An arginine projecting from a helix, next to an exposed β-strand, was the most distinctive residue of the site on the target, the toxin co-regulated pilus biosynthesis protein Q C-terminal domain-containing protein of Idiomarina tyrosinivorans. The binder was a 121-residue nanobody. Every structure and binding outcome described here was computed, not measured.

Target sequence: MVSPKFALHKGPLQPQIERLLTAEFNVDTVDWQASPHHQWPTEFTVEAVSWRQVLGKILSAYKLQAVFYANRSAVIRYREQ

Starting nanobody: QVQLVESGGGLVQAGDSLRLSCAASGLRWSELYNGWFRQAPGREREFVASIDLEGNITYGTDSVKGRFAISRDNAKNTMYLQMNSLKPEDTAVYYCAANRDPFFPRKYKYWGQGTQVTVSS

Co-folded model of the target and the binder:
């Protein structure tokens, strides 16, 4: 079984997360409710046992969470404390 | 031995709120894949919500959008379902469920006994 891997590039975080959600999570619409200015600082490939874990590792670095709805939309927002 | 125990159900009026709790023993919610489910009489069991180990949330039906919120308190080893603006169509037995296997996270092995939620109009 091939482990999910997602290559991140130095640059804005938002378009990279939106690409991941569209490609691997069957998401049509992303509602980005966080700063558009977050930056990923390096070239790095995230690997985990599932795509949800890949996403979770990336988002947790920014205190972000994803909320998935049945209509193929997702909200990206800051975690509640 | 893993046990899941739901509580917080009851009879309420439309528009009311309830908070369901699922206390776990034998294992920690910080290590478990989880879900809330509900089953109304004569209907198939329906996935309501889950929160994964990394804190990402999934809701299973748009009919609860904006009204239900899942959360987890790892210190109390308890998972919650906050249900606001309840409607008669939310009437069901609500179950919490858990699984340990990261390769088959939706194959829930452990189930609670269920708690009845009845919403009268």
């Amino acid at each position: 079984m091939v482990s999910p891997k997602f290559a991140l590039h130095k640059g804005p975080l938002q378009p990279q997360i939106e690409r991941l959600l569209t490609a691997e999570f069957n998401v049509d619409t992303v509602d980005w409710q966080a700063s558009p200015h977050h930056q990923w600082p390096t070239e790095f490939t995230v690997e985990a046992v599932s795509w949800r874990q890949v996403l979770g590792k990336i988002l947790s670095a920014y205190k972000l969470q994803a909320v998935f709805y049945a209509n193929r939309s997702a909200v990206i927002r800051y975690r509640e404390q | 031995q893993v046990q899941l125990v739901e509580s917080g159900g009851g009879l309420v009026q439309a528009g009311d709120s309830l908070r369901l709790s699922c206390a776990a023993s034998g294992l920690r919610w910080s290590e478990l894949y989880n879900g809330w489910f509900r089953q109304a009489p004569g209907r198939e069991r329906e996935f309501v919500a889950s929160i994964d180990l990394e804190g990402n949330i999934t809701y299973g039906t748009d009919s609860v959008k904006g009204r239900f919120a899942i959360s987890r308190d790892n210190a109390k080893n308890t998972m919650y379902l906050q249900m606001n603006s309840l409607k008669p169509e939310d009437t069901a037995v609500y179950y919490c469920a858990a699984n340990r296997d990261p390769f088959f996270p939706r194959k829930y092995k452990y189930w609670g006994q269920g708690t009845q939620v009845t919403v009268s109009s």

Numbering is sequential along each chain and follows no antibody scheme. Target residues are marked as such, and all others belong to the nanobody.

In the starting design, the first lead, CDR2 ran along the target strand, with I57 and Y59 pairing backbone to backbone with it. T58 hydrogen-bonded to the arginine, target R52, and Y33 in CDR1 to target Q53.

## Design 1

I57->M was strongly disfavored by the calculation and was dropped. In CDR2, I57 had formed backbone hydrogen bonds with target A66 and F68 while resting on target V67. The variant could not be placed reliably. Methionine is flexible and lacks isoleucine's β-branch, so it may have supported the strand pairing less well.

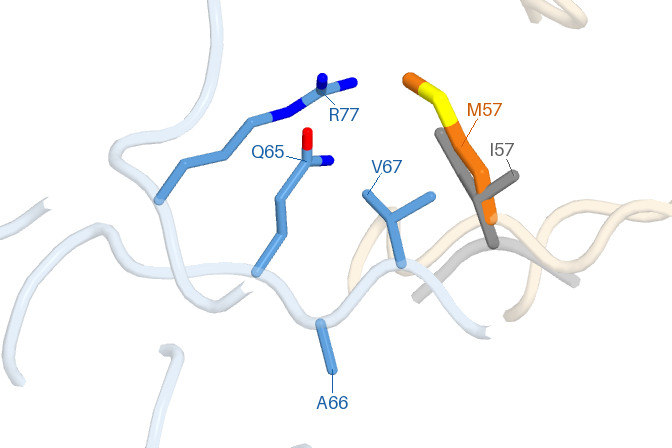
I57->M overlaid on the earlier pose near target A66 and V67, with the old side chain gray, the new one orange and target residues blue. These views use one predicted model apiece and draw its polar contacts as dashes; the description keeps to bonds found in a majority of the models.

## Design 2

With E54->F, predicted affinity was much higher, and this design became the current lead. The CDR2 glutamate had lain against target G56, its backbone bonding to target R79. Phenylalanine covered target Q53, G56 and K57. Glycine leaves an open patch on a helix, which a flat ring probably filled better than a carboxylate that is costly to desolvate.

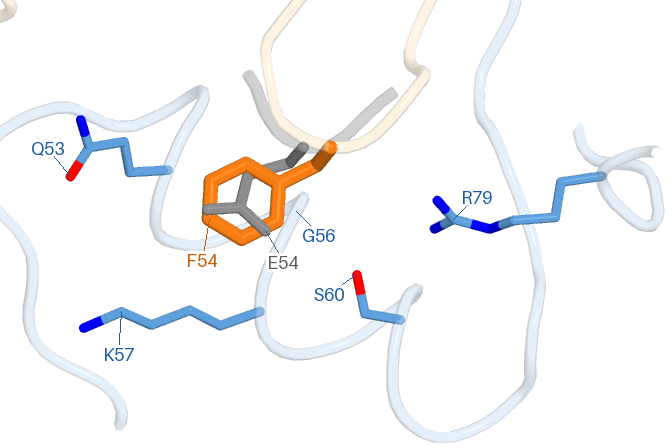
E54->F beside target Q53, G56 and K57.

## Design 3

Y33->E/L53->S/F103->T/K109->E raised predicted affinity, and all four mutations were carried forward. Y33, by now only grazing target Q53, gave way to a glutamate without a stable contact, while S53 newly brushed that glutamine. In CDR3, F103 had leaned on target M1, whereas threonine lightly touched target V49 and S50. Position 109 stayed clear of the target.

Elsewhere, P102 settled against target V49 and Q53 and gained a backbone hydrogen bond to target S50, while framework D62 lost its bond to target A70. A repositioned CDR3 may explain the gain, but no single mutation could be credited.

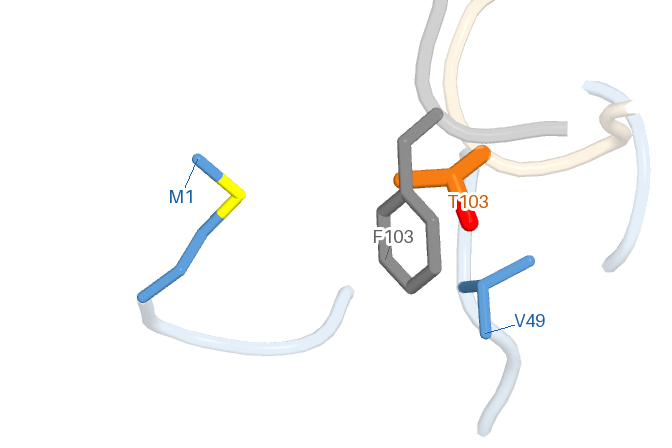
F103->T near target M1 and V49.

## Design 4

The calculation strongly disfavored G55->I/N56->Y/I57->L/T103->S, which was discarded. In the current lead, the G55 backbone bonded to target Q65, N56 bonded to the backbone of target A66, and I57 paired with the strand; T103 was peripheral. No dependable binding geometry emerged. Bulk at 55 and 56 or loss of the β-branch at 57 could have disrupted CDR2, although these effects were not separated.

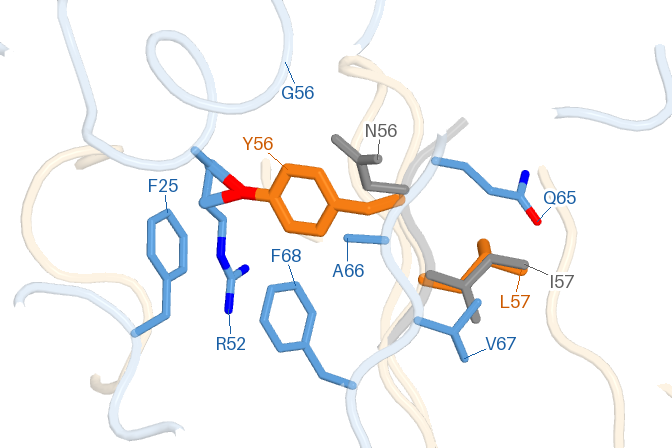
N56->Y/I57->L with target Q65, A66, V67 and F68.

## Design 5

Predicted affinity was far lower for G55->L/N56->F/Y59->G/P102->L, so the current lead stood. Besides enlarging the residues facing target Q65 and A66, the mutations removed the Y59 ring from target V67 and Y69 and the proline from target V49 and Q53. The complex could not be modelled with confidence, and any of these changes might have been responsible.

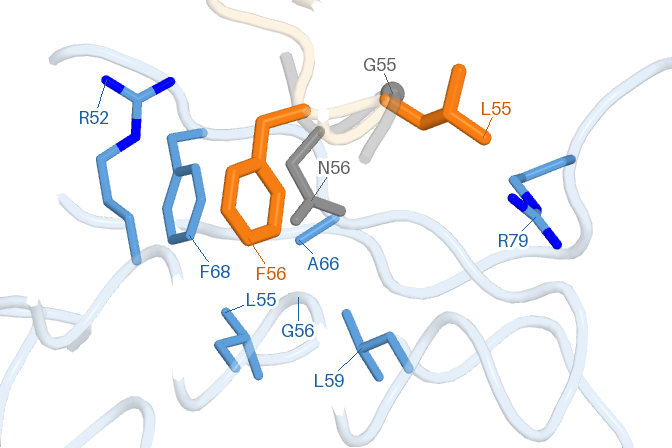
G55->L/N56->F near target G56, L59 and A66.

## Design 6

F54->V lowered predicted affinity sharply and was not kept. Valine retained target Q53 and G56 and the backbone bond to target R79, which F54 also made in the current lead, but did not reach target K57. N56 lost its packing against target A66. A new salt bridge from D52 to target R52 and a bond from N56 to that arginine's backbone apparently could not make up for the missing ring.

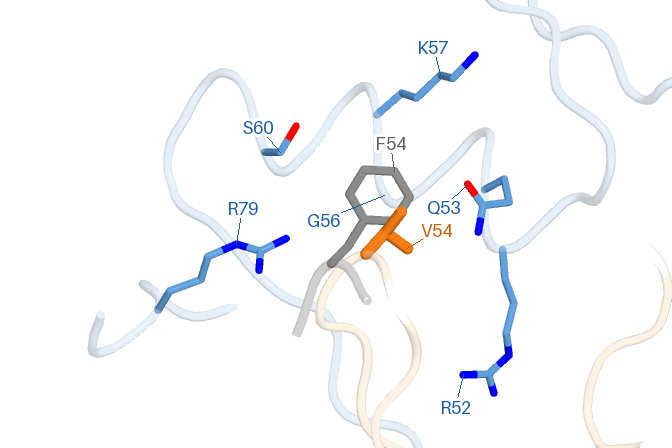
F54->V facing target Q53, G56 and K57.

## Design 7

N56->Q left predicted affinity essentially unchanged, and asparagine was retained. Both amides lay against target A66 and hydrogen-bonded to its backbone, suggesting room for one extra methylene with the polar group preserved.

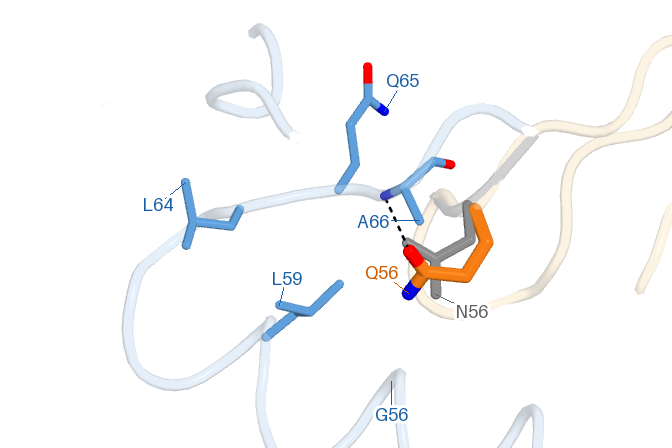
N56->Q next to target Q65 and A66.

## Design 8

D52->S was disfavored by the calculation and set aside. The CDR2 aspartate had made only marginal contact with target R52, and serine made no lasting contact at all. Because charges attract at a distance, the acid may have helped offset the arginine, which also lay near the nanobody's positive R106.

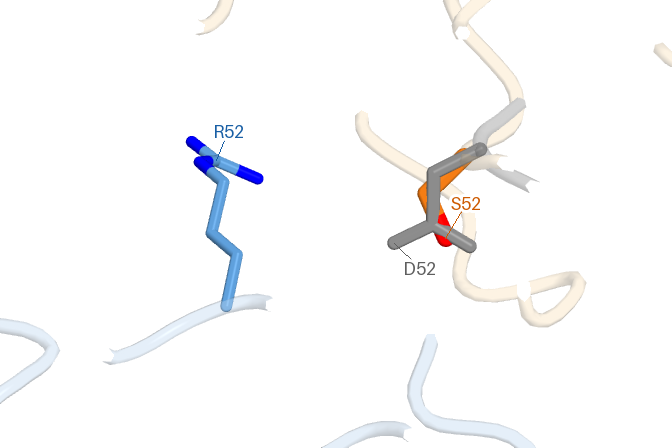
D52->S near target R52.

## Design 9

For F54->I, predicted affinity was much lower, and phenylalanine stayed. Isoleucine kept target G56, K57 and the backbone bond to target R79 but lost target Q53, while N56 gained a bond to the backbone of target R52. Like valine, it covered only part of the helical patch, implying that hydrophobicity alone was insufficient.

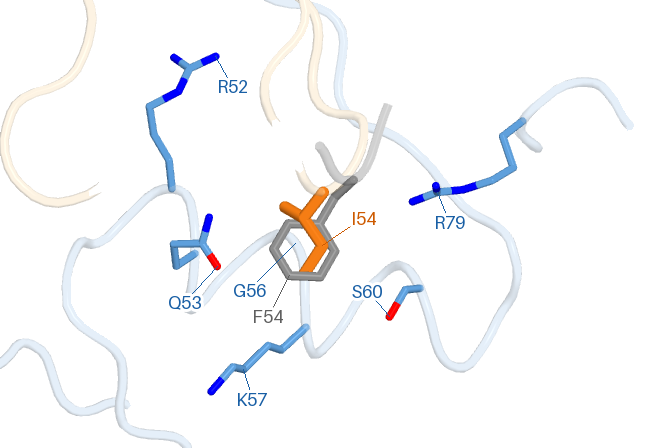
F54->I against target Q53, G56 and K57.

## Design 10

The calculation rated F54->Y about level with the current lead, which remained in place. Tyrosine reproduced every phenylalanine contact and also reached target S60. The ring therefore seemed to be the important feature, with the hydroxyl adding no evident benefit.

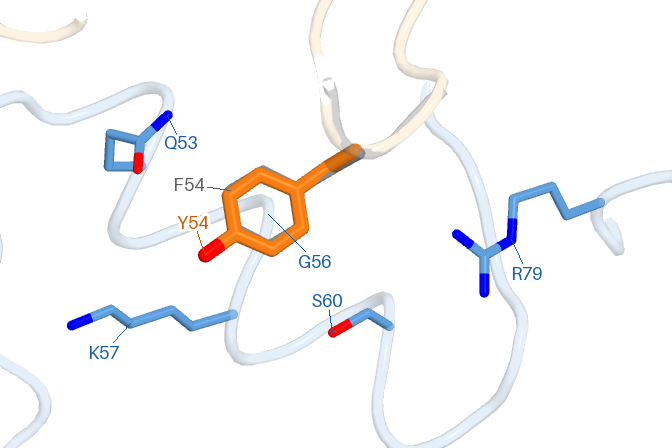
F54->Y with target Q53, G56, K57 and S60.

## Design 11

T58->S made no appreciable difference to predicted affinity and was not adopted. Serine preserved this CDR2 position's hydrogen bond to target R52 but gave up the packing against target F68. The threonine methyl thus appeared dispensable.

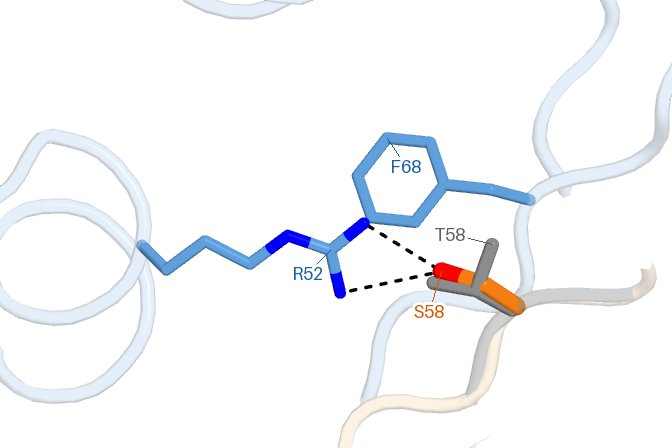
T58->S beside target R52 and F68.

## Design 12

N34->M was favored by the calculation and became part of the current lead. Neither side chain at this CDR1 position touched the target consistently, so the contacts did not explain the gain. Better packing within the nanobody was one possibility.

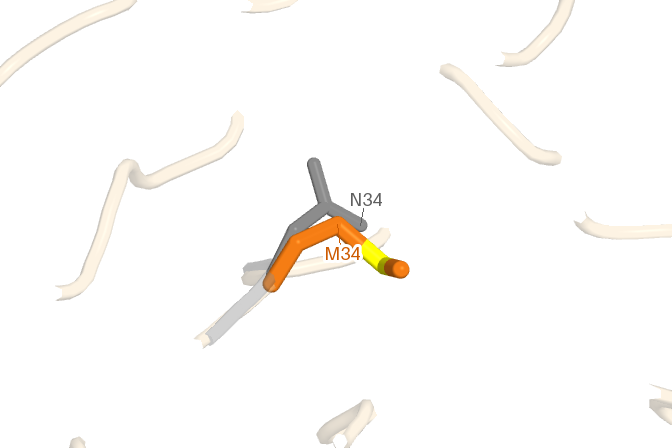
N34->M, with no target residue close enough to be drawn.

## Design 13

Predicted affinity was lower with P102->V, and proline was kept. It had rested on target V49 and Q53 and bonded through its backbone to target S50, whereas valine merely skimmed target Q53. P105 also lost contact with target S50, and T58 its bond to target R52. These wider losses suggested that the rigid proline held CDR3 in a shape suited to the start of the helix.

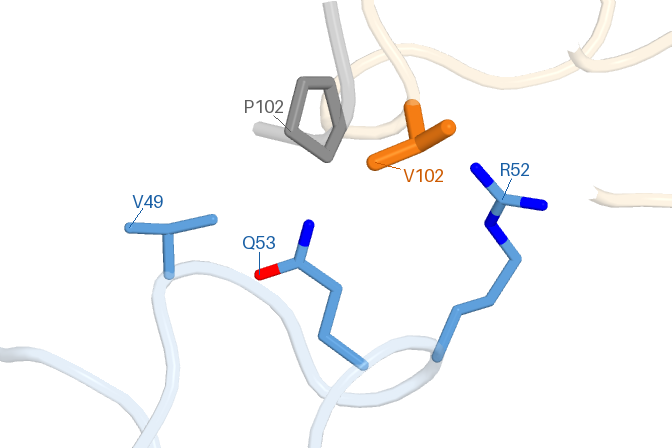
P102->V near target V49, R52 and Q53.

## Design 14

T103->K was neither favored nor disfavored by the calculation, so threonine remained. It had made glancing contacts with target M1, V49 and S50, while lysine lay more fully against target V49. This CDR3 position probably sat at the rim, where extra contact counted for little.

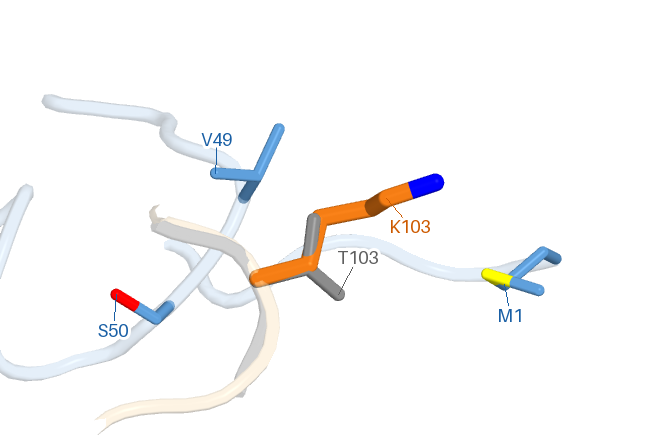
T103->K with target M1, V49 and S50.

## Design 15

S53->G/I57->D/Y59->K/F104->D gave far lower predicted affinity and was abandoned. S53 and F104 had only brushed target Q53 and M1, respectively, but I57 and Y59 had both covered target V67. The variant had no trustworthy placement. Putting charges on that hydrophobic strand surface was a plausible cause, though it was not tested alone.

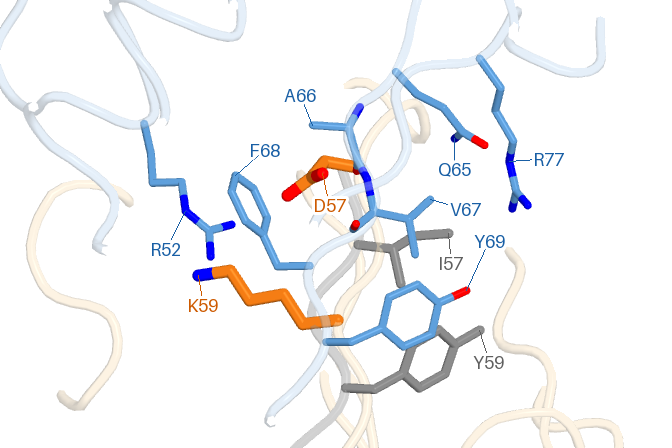
I57->D/Y59->K overlaid on the earlier pose near target V67, F68 and Y69.

## Design 16

Y59->L reduced predicted affinity, leaving the current lead unchanged. Leucine maintained the backbone pairing with target F68 and the contact with target Y69, but lost target V67. The broader tyrosine ring presumably helped by spanning both side chains.

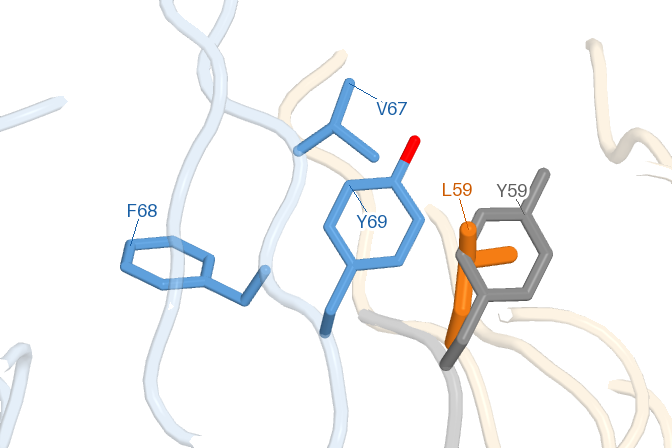
Y59->L against target V67, F68 and Y69.

## Final design and site preferences

Design 12 was the best overall, carrying Y33->E/N34->M/L53->S/E54->F/F103->T/K109->E. Its modelled interface was confident, and its predicted affinity was much higher than that of the starting nanobody.

Final sequence: QVQLVESGGGLVQAGDSLRLSCAASGLRWSELEMGWFRQAPGREREFVASIDSFGNITYGTDSVKGRFAISRDNAKNTMYLQMNSLKPEDTAVYYCAANRDPTFPRKYEYWGQGTQVTVSS

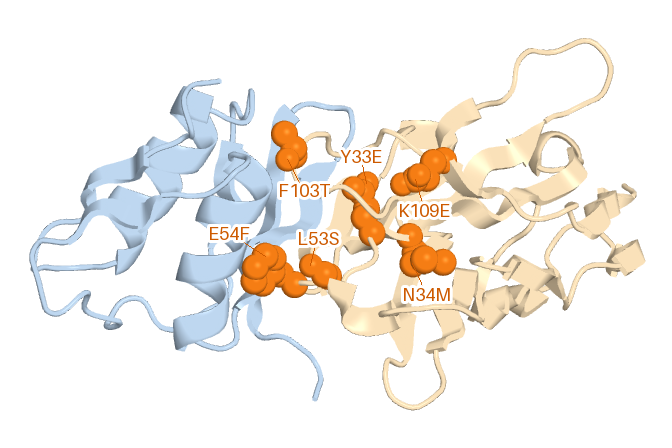
The final complex, with the target pale blue, the nanobody pale orange and side chains that differ from the start as orange spheres.

The predictions favored a binder that paired CDR2 with the target strand and laid an aromatic ring on the adjacent helix. On the strand, they preferred I57 over target V67 and Y59 across target V67 and Y69, with either amide at 56 bonding to target A66. On the helix, they favored phenylalanine or tyrosine at 54 over target Q53, G56 and K57, and proline at 102 by target V49 and S50. Near target R52, aspartate was preferred at 52, and either threonine or serine served at 58. Methionine was favored at 34 without direct contact, and position 103 accepted threonine or lysine.

The calculations argued against glutamate or branched aliphatic residues at 54, serine at 52, methionine at 57, leucine at 59 and valine at 102. Bulky residues at 55 and 56 and charges at 57 and 59 were also disfavored, although only in combination with other mutations.